# Reading the interface between a minibinder and a ribonuclease P protein

The target is the protein component of ribonuclease P from Verrucomicrobiota: MRLSRKHSMTQRSQFHGVRKNGRSKAGRFLILSTLEDEALPHPMVGFITTRKVGKAHDRNLLRRRFRAILQRHGDELANPRRYLVTIPRRGAADASFAELEKDWLKQARRLGLLDSE

The starting design is a minibinder of 88 residues: FEGWSKEEILAEAERIAKELEKVKHGLGSDAQSIFNEAISHISQIKSIIDKDVKEAAELLQEASDEFDGLMELIADDAKQEALDKLNQ

Folding the sequences together gives this model.
């Protein structure tokens, strides 16, 4: 799946809506939050990085890695009409890409986001 | 938690349960889902501990991750709420 500007969550109300009405799973390296919205034409993707995860280069690295994970697996979404927010935890910047991907997939499966497994 | 005794696993599970009790009120929907999962894993530890200590340790790891993630989410929410008030 290719992520473009149209997929990016840019409004505070979108993030607030996910916090208030959504569902989350917390893993070793990340929290994955979601909220279905049948009005959406495609997924809306958000990413929350704070200073808890590291300096600017760590936050940029994490953003690039989670974008790559989402592009690799976005076509596996059973219902693409949803918000997806990825929130890295302390220590995520020190994890390998494979560890982040494994944890993201685990939380996505626990949330029931993925087709067929 | 690998290699922990049954007693150590139960003590840590009880500690996490007590901390979860302190934050059980006022959770948003997404935070509530994490809270519920942590409680469920703690309950499963108690039911399996005498049968499979290795599985109990794995469940404790899950509960620990959920608890720490929940506390991070609560802290992030408090920080965002404070920032919102400064922008009013």
């Amino acid at each position: 799946m290719r992520l473009s500007r149209k997929h990016s969550m840019t409004q505070r109300s979108q993030f607030h809506g996910v916090r208030k009405n959504g569902r989350s799973k917390a893993g070793r390296f990340l929290i994955l939050s979601t909220l279905e919205d049948e009005a959406l034409p495609h997924p809306m993707v958000g990413f929350i990085t704070t200073r808890k995860v590291g300096k600017a280069h760590d936050r940029n690295l994490l953003r690039r890695r989670f974008r790559a994970i989402l592009q690799r697996h976005g076509d596996e979404l059973a219902n693409p009409r949803r918000y997806l927010v990825t929130i890295p935890r302390r220590g995520a910047a020190d994890a390998s890409f494979a560890e982040l991907e494994k944890d993201w997939l685990k939380q996505a499966r626990r949330l029931g986001l993925l087709d067929s497994e | 938690f690998e290699g922990w005794s049954k007693e150590e696993i139960l003590a840590e599970a009880e500690r996490i349960a007590k901390e979860l009790e302190k934050v059980k009120h006022g959770l948003g929907s997404d935070a509530q889902s994490i809270f519920n999962e942590a409680i469920s894993h703690i309950s499963q530890i108690k039911s399996i501990i005498d049968k499979d200590v290795k599985e109990a340790a794995e469940l404790l790891q899950e509960a620990s991750d959920e608890f720490d993630g929940l506390m991070e989410l609560i802290a992030d929410d408090a920080k965002q709420e404070a920032l919102d008030k400064l922008n009013q």

The site is rich in arginine and lysine. Binder helix 2 lies along the target strand running from R23 to A26, while binder helix 3 reaches across the target's I31 and sets acidic side chains against its R12, R19, K52, R89, K106 and R110. All structures and outcomes here are computed predictions, and none has been tested by experiment.

Each step is compared with the baseline, meaning the best design so far.

## Helix 3 and its far end

Binder L73 rests against the target's R19 and I31. What happens if we change L to Y at position 73?

The edit is predicted to be harmful, and the starting design remains the baseline. The variant cannot be placed reliably on the target, so there are no new contacts to inspect. One possibility is that a rigid aromatic ring fits this spot less well than leucine does.

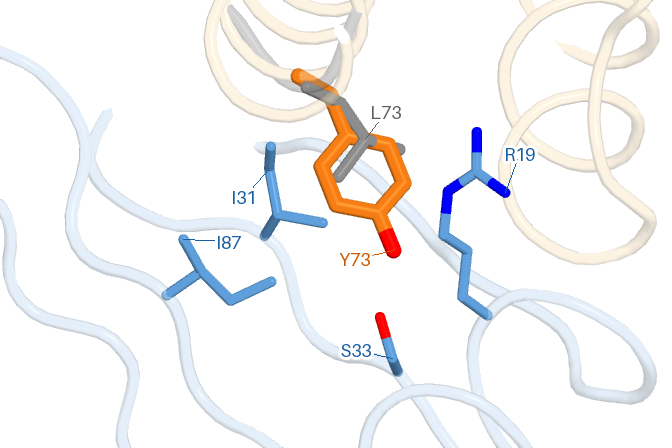
L to Y at position 73, with the old side chain in gray, the new one in orange, and target residues R19, I31, S33 and I87 in blue. These views use one predicted model apiece and draw its polar contacts as dashes; the description keeps to bonds found in a majority of the models.

Further along the helix, binder D84 forms a salt bridge with target R12. Does a longer reach, from D to E at position 84, make a difference?

This one is predicted to be harmless but brings no advantage, so the aspartate stays. Glutamate preserves the bridge and also leans on R12. Either acid seems able to meet the long, flexible arginine.

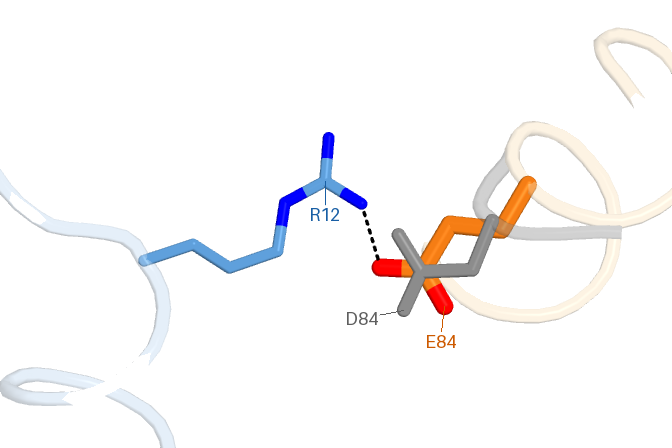
D to E at position 84, beside target R12.

Binder D76 also makes a salt bridge, in its case with target K52. What should we expect from D to I at position 76, which replaces the charge with a branched hydrocarbon?

The prediction is that it is helpful, and I76 enters the baseline. The bridge is gone, and isoleucine settles against the target's I48, T50 and I87. Covering this largely nonpolar patch is probably worth more than the ion pair, since charged groups pay a price for shedding water.

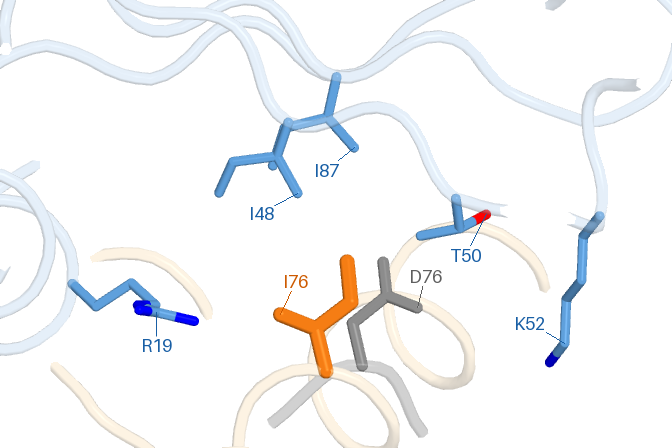
D to I at position 76, among target residues I48, T50, K52 and I87.

Next door, binder D77 pairs with target R19. How does D to N at position 77 fare, keeping the shape while removing the charge?

It is predicted to be very helpful, and we carry it forward. Asparagine lies against R19 without a salt bridge. Elsewhere, binder S33, Q80 and E81 gain contacts with target R23, R19 and H16 respectively, while binder S29 and D30 give up some of theirs. The benefit may come from a wider resettling of both helices, as the local contact alone does not explain its size.

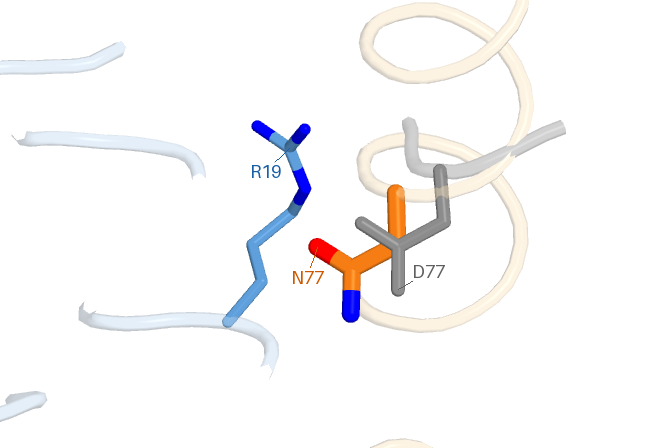
D to N at position 77, next to target R19.

## The target strand and the middle of helix 3

Binder S33 touches target R23 and hydrogen bonds to the backbone of target S24. Binder G69 just grazes the target's A26, I31 and R89. What if we combine S to Y at position 33 with G to K at position 69?

Together they are predicted to be severely harmful, and neither is kept. No dependable arrangement of the complex emerges. Both edits put large side chains where small residues approach the target, so crowding is plausible, but we cannot say which is responsible.

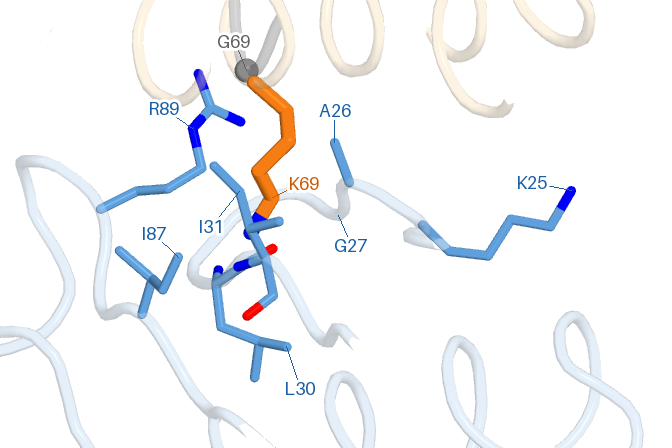
G to K at position 69, overlaid on the earlier design's pose near target A26, G27, I31 and R89.

Binder G28, in a loop, makes only glancing contact with target R19, and binder D68 now does the same with target R89. Where do G to S at position 28 and D to Q at position 68 take us?

The pair is predicted to be helpful, and both join the baseline. S28 still only brushes R19, whereas Q68 hydrogen bonds to R89, and binder D65 comes to rest on target R28. Glutamine's extra length may suit the arginine, or serine may steady the loop. With the edits made together, the credit cannot be divided.

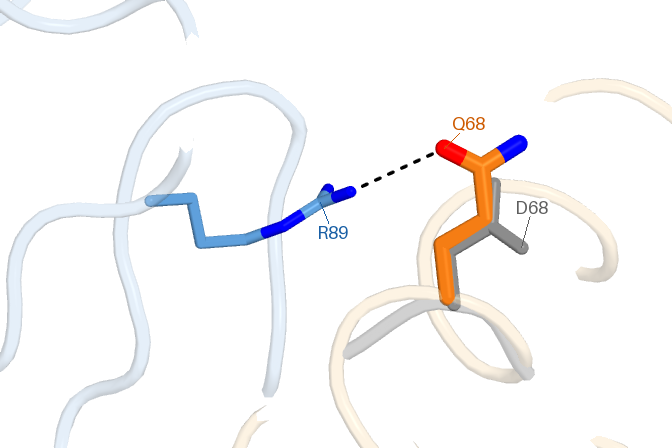
D to Q at position 68, shown with target R89.

Binder E62 forms salt bridges with the target's K106 and R110. Does it matter if we shorten it, with E to D at position 62?

Shortening is predicted to be harmless, and with nothing gained, the baseline keeps E62. Aspartate reaches both partners, which suggests that their flexible side chains absorb the difference in length.

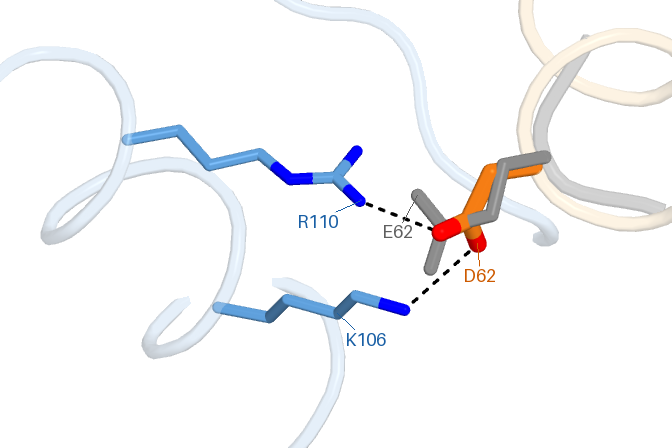
E to D at position 62, with target K106 and R110.

## The start of helix 2 and the tail of helix 3

Binder D30 lies against target R19, and its backbone hydrogen bonds to the backbones of target R19 and G22. What does a much bigger side chain do here, with D to W at position 30?

Tryptophan is predicted to be harmful and is set aside. Yet it preserves those bonds, adds one from its backbone to target S24, and touches the target's V18, R19, S33, I48 and I87. These contacts do not account for the loss. Aspartate often stabilizes the first turn of a helix, and it may also suit the positive surroundings.

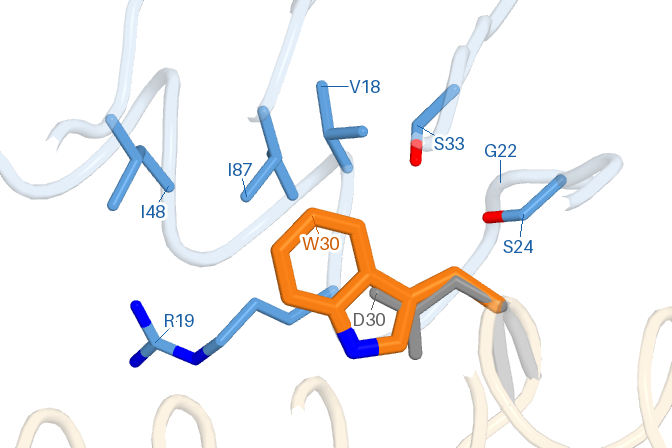
D to W at position 30, amid target V18, R19, G22, S24, S33, I48 and I87.

Near the end of the binder, N87 sits against target R12. What comes of trimming it, with N to A at position 87?

The change is predicted to be neutral, leaving the baseline as it is. Alanine hardly reaches R12, so the asparagine's contact probably contributes little.

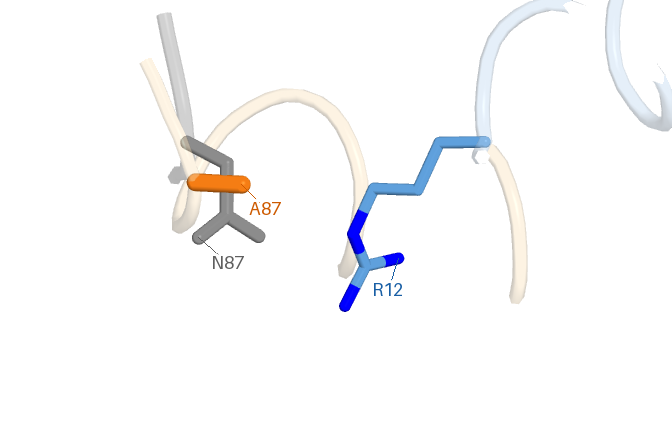
N to A at position 87, near target R12.

Return to binder D30, held against target R19 and G22, and binder S33, which meets target R23 and S24. How does this basic surface receive D to E at position 30 together with S to D at position 33?

The combination is predicted to be very harmful, and we drop it. D33 keeps the bond to the S24 backbone and gains a salt bridge with target K25. However, E30 lacks the backbone bond to R19, binder I76 loses target I48, and binder E81 loses a bridge to R19. The new ion pair may come at the cost of the overall fit, though neither edit can be blamed alone.

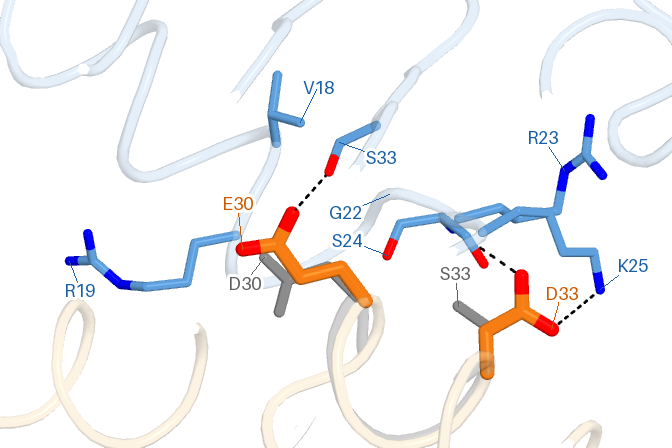
D to E at position 30 and S to D at position 33, alongside target R19, G22, R23, S24 and K25.

Binder S29 hydrogen bonds to the target backbone at R19 and G22 and nestles against target K20 and N21. What about another small polar residue, with S to N at position 29?

Here the edit is predicted to be harmless, without earning a place in the baseline. Asparagine retains both bonds and adds one to the N21 backbone, but no longer rests on K20. The two residues appear to do much the same job.

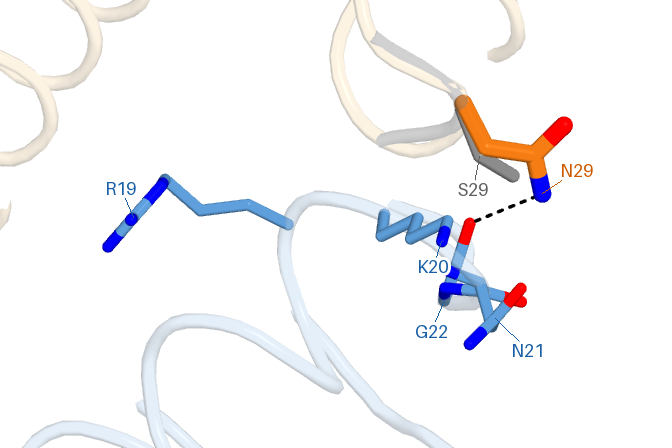
S to N at position 29, by target R19, K20, N21 and G22.

## The contact faces of both helices

Binder Q80 leans on target R19. Would a nonpolar chain of similar length, from Q to M at position 80, change the picture?

It is predicted to be neutral, so Q80 remains. Methionine turns to the target's F15 and H16, and binder D84 gains a hydrogen bond to H16. Meanwhile, binder E81 and D84 lose their salt bridges to R19. The gains and losses may simply cancel.

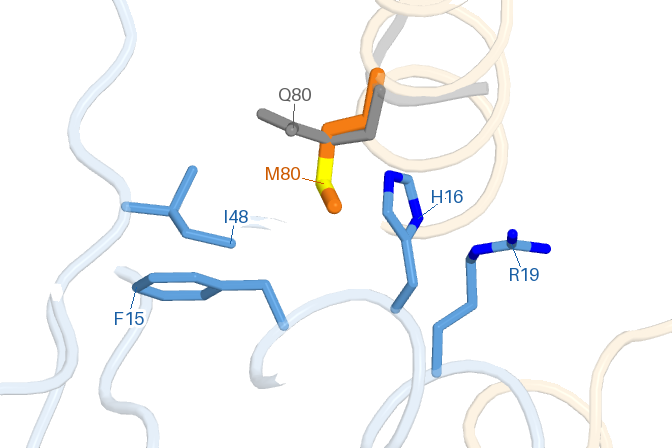
Q to M at position 80, with target F15, H16, R19 and I48.

In the present baseline, binder L73 only skims the target's S24, I31 and I87. What follows from L to F at position 73?

Phenylalanine is predicted to be harmful, and leucine stays. The ring presses on all three target residues, but binder Q68 loses its bond to target R89, and binder I76 parts from target I48. Taken with the tyrosine result, this suggests that an aromatic ring here disturbs the seating of helix 3, with or without a hydroxyl.

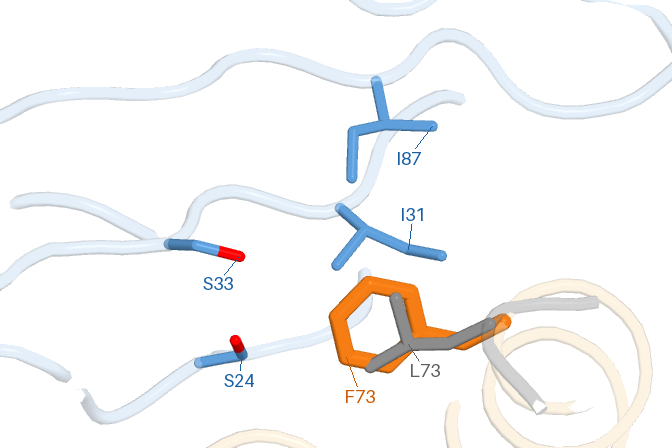
L to F at position 73, facing target S24, I31, S33 and I87.

Binder S29 and D30 together hold the target stretch from R19 to G22. Suppose the negative charge moves back one place, through S to D at position 29 and D to N at position 30. What then?

Moving it is predicted to be harmful, and the baseline is unchanged. N30 keeps the backbone bonds to R19 and G22. D29 still touches target K20 and N21 but loses the hydrogen bonds made by serine. That loss may matter, as may the removal of aspartate from position 30, and this step cannot separate them.

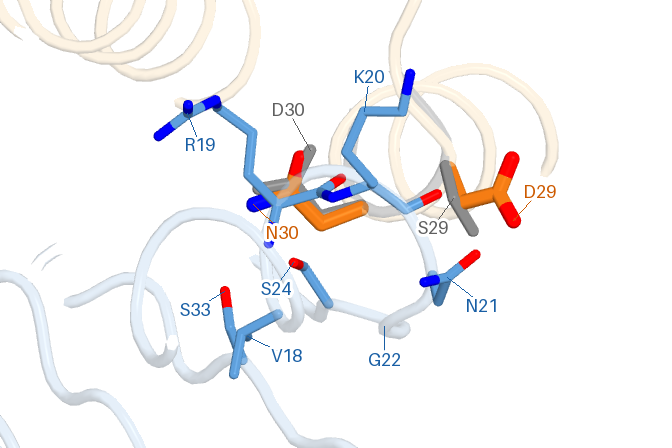
S to D at position 29 and D to N at position 30, near target R19, K20, N21, G22 and S24.

Binder I34 lies across the target strand at S24, K25 and A26. How does a polar side chain compare, with I to Q at position 34?

This edit is predicted to be strongly harmful and is not kept. Glutamine hydrogen bonds to S24 and to the backbone of A26, but binder D65, Q68 and I76 lose contacts with target R28, R89 and I48 respectively. The new bonds probably fail to repay the cost of taking an amide out of water, and isoleucine's shape may help position the rest of the binder.

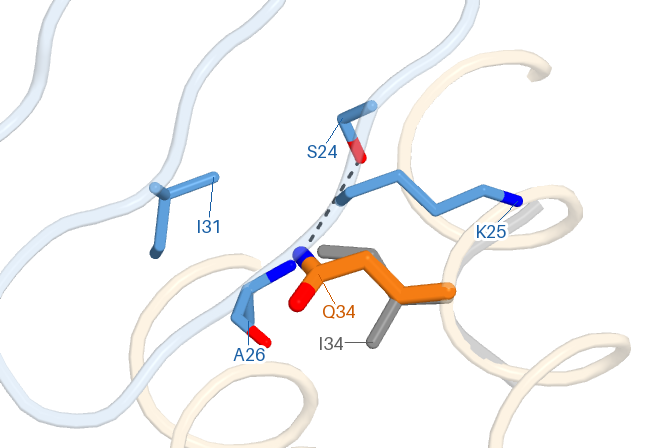
I to Q at position 34, against target S24, K25, A26 and I31.

Binder G69 lightly touches the target's A26, I31 and R89, while binder N87 rests on target R12. What do we get from G to W at position 69 with N to Y at position 87?

These edits are predicted to be very harmful, and both are discarded. The variant has no trustworthy placement on the target. Suspicion falls on position 69, because both variants that enlarge it fare badly, while position 87 tolerates alanine. Still, G69 is never edited alone, and room for alanine at 87 need not mean room for tyrosine.

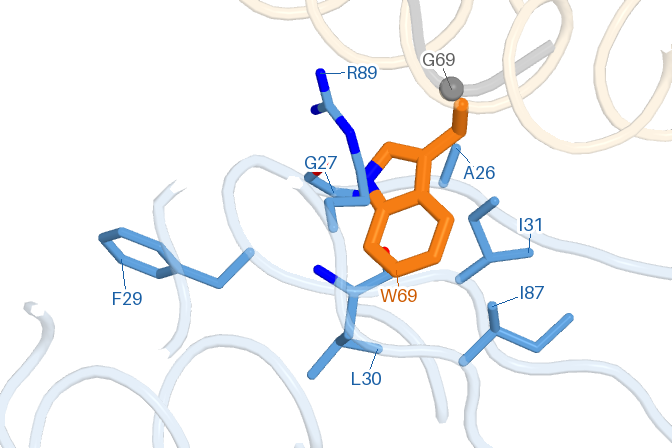
G to W at position 69, overlaid on the earlier design's pose among target A26, G27, F29, L30, I31 and R89.

## The interface as a whole

The best design in the series carries S28, Q68, I76 and N77, and is predicted to be far better than the start, with a confidently modelled interface: FEGWSKEEILAEAERIAKELEKVKHGLSSDAQSIFNEAISHISQIKSIIDKDVKEAAELLQEASDEFQGLMELIAINAKQEALDKLNQ

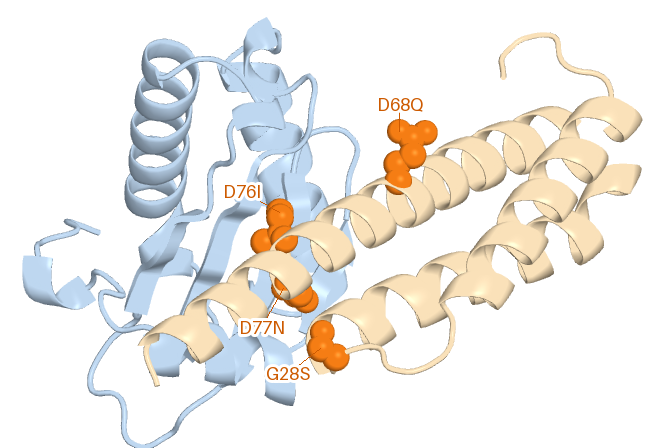
The whole final complex, with the target in pale blue, the binder in pale orange, and side chains that differ from the start as orange spheres.

So what does this target want? On binder helix 2, the predictions favor small polar residues that meet the target backbone: serine or asparagine at 29, aspartate at 30 and serine at 33. Beside them, they favor nonpolar isoleucine at 34, lying across the strand.

On binder helix 3, they favor isoleucine at 76 against the target's I48 and T50, and neutral asparagine at 77 against its R19. Glutamine at 68, bonded to target R89, is favored in company with serine at loop position 28. Binder E37, E66, E72 and E81 supply salt bridges, though their worth is untested. Either acid serves at 62 and 84, and positions 80 and 87 show some latitude.

The predictions argue against aromatic rings at binder positions 30 and 73, glutamine at 34 and, less certainly, bulk in place of glycine at 69. They also caution against answering every positive charge with an acid, or prizing a new contact without asking what the rest of the interface gives up for it.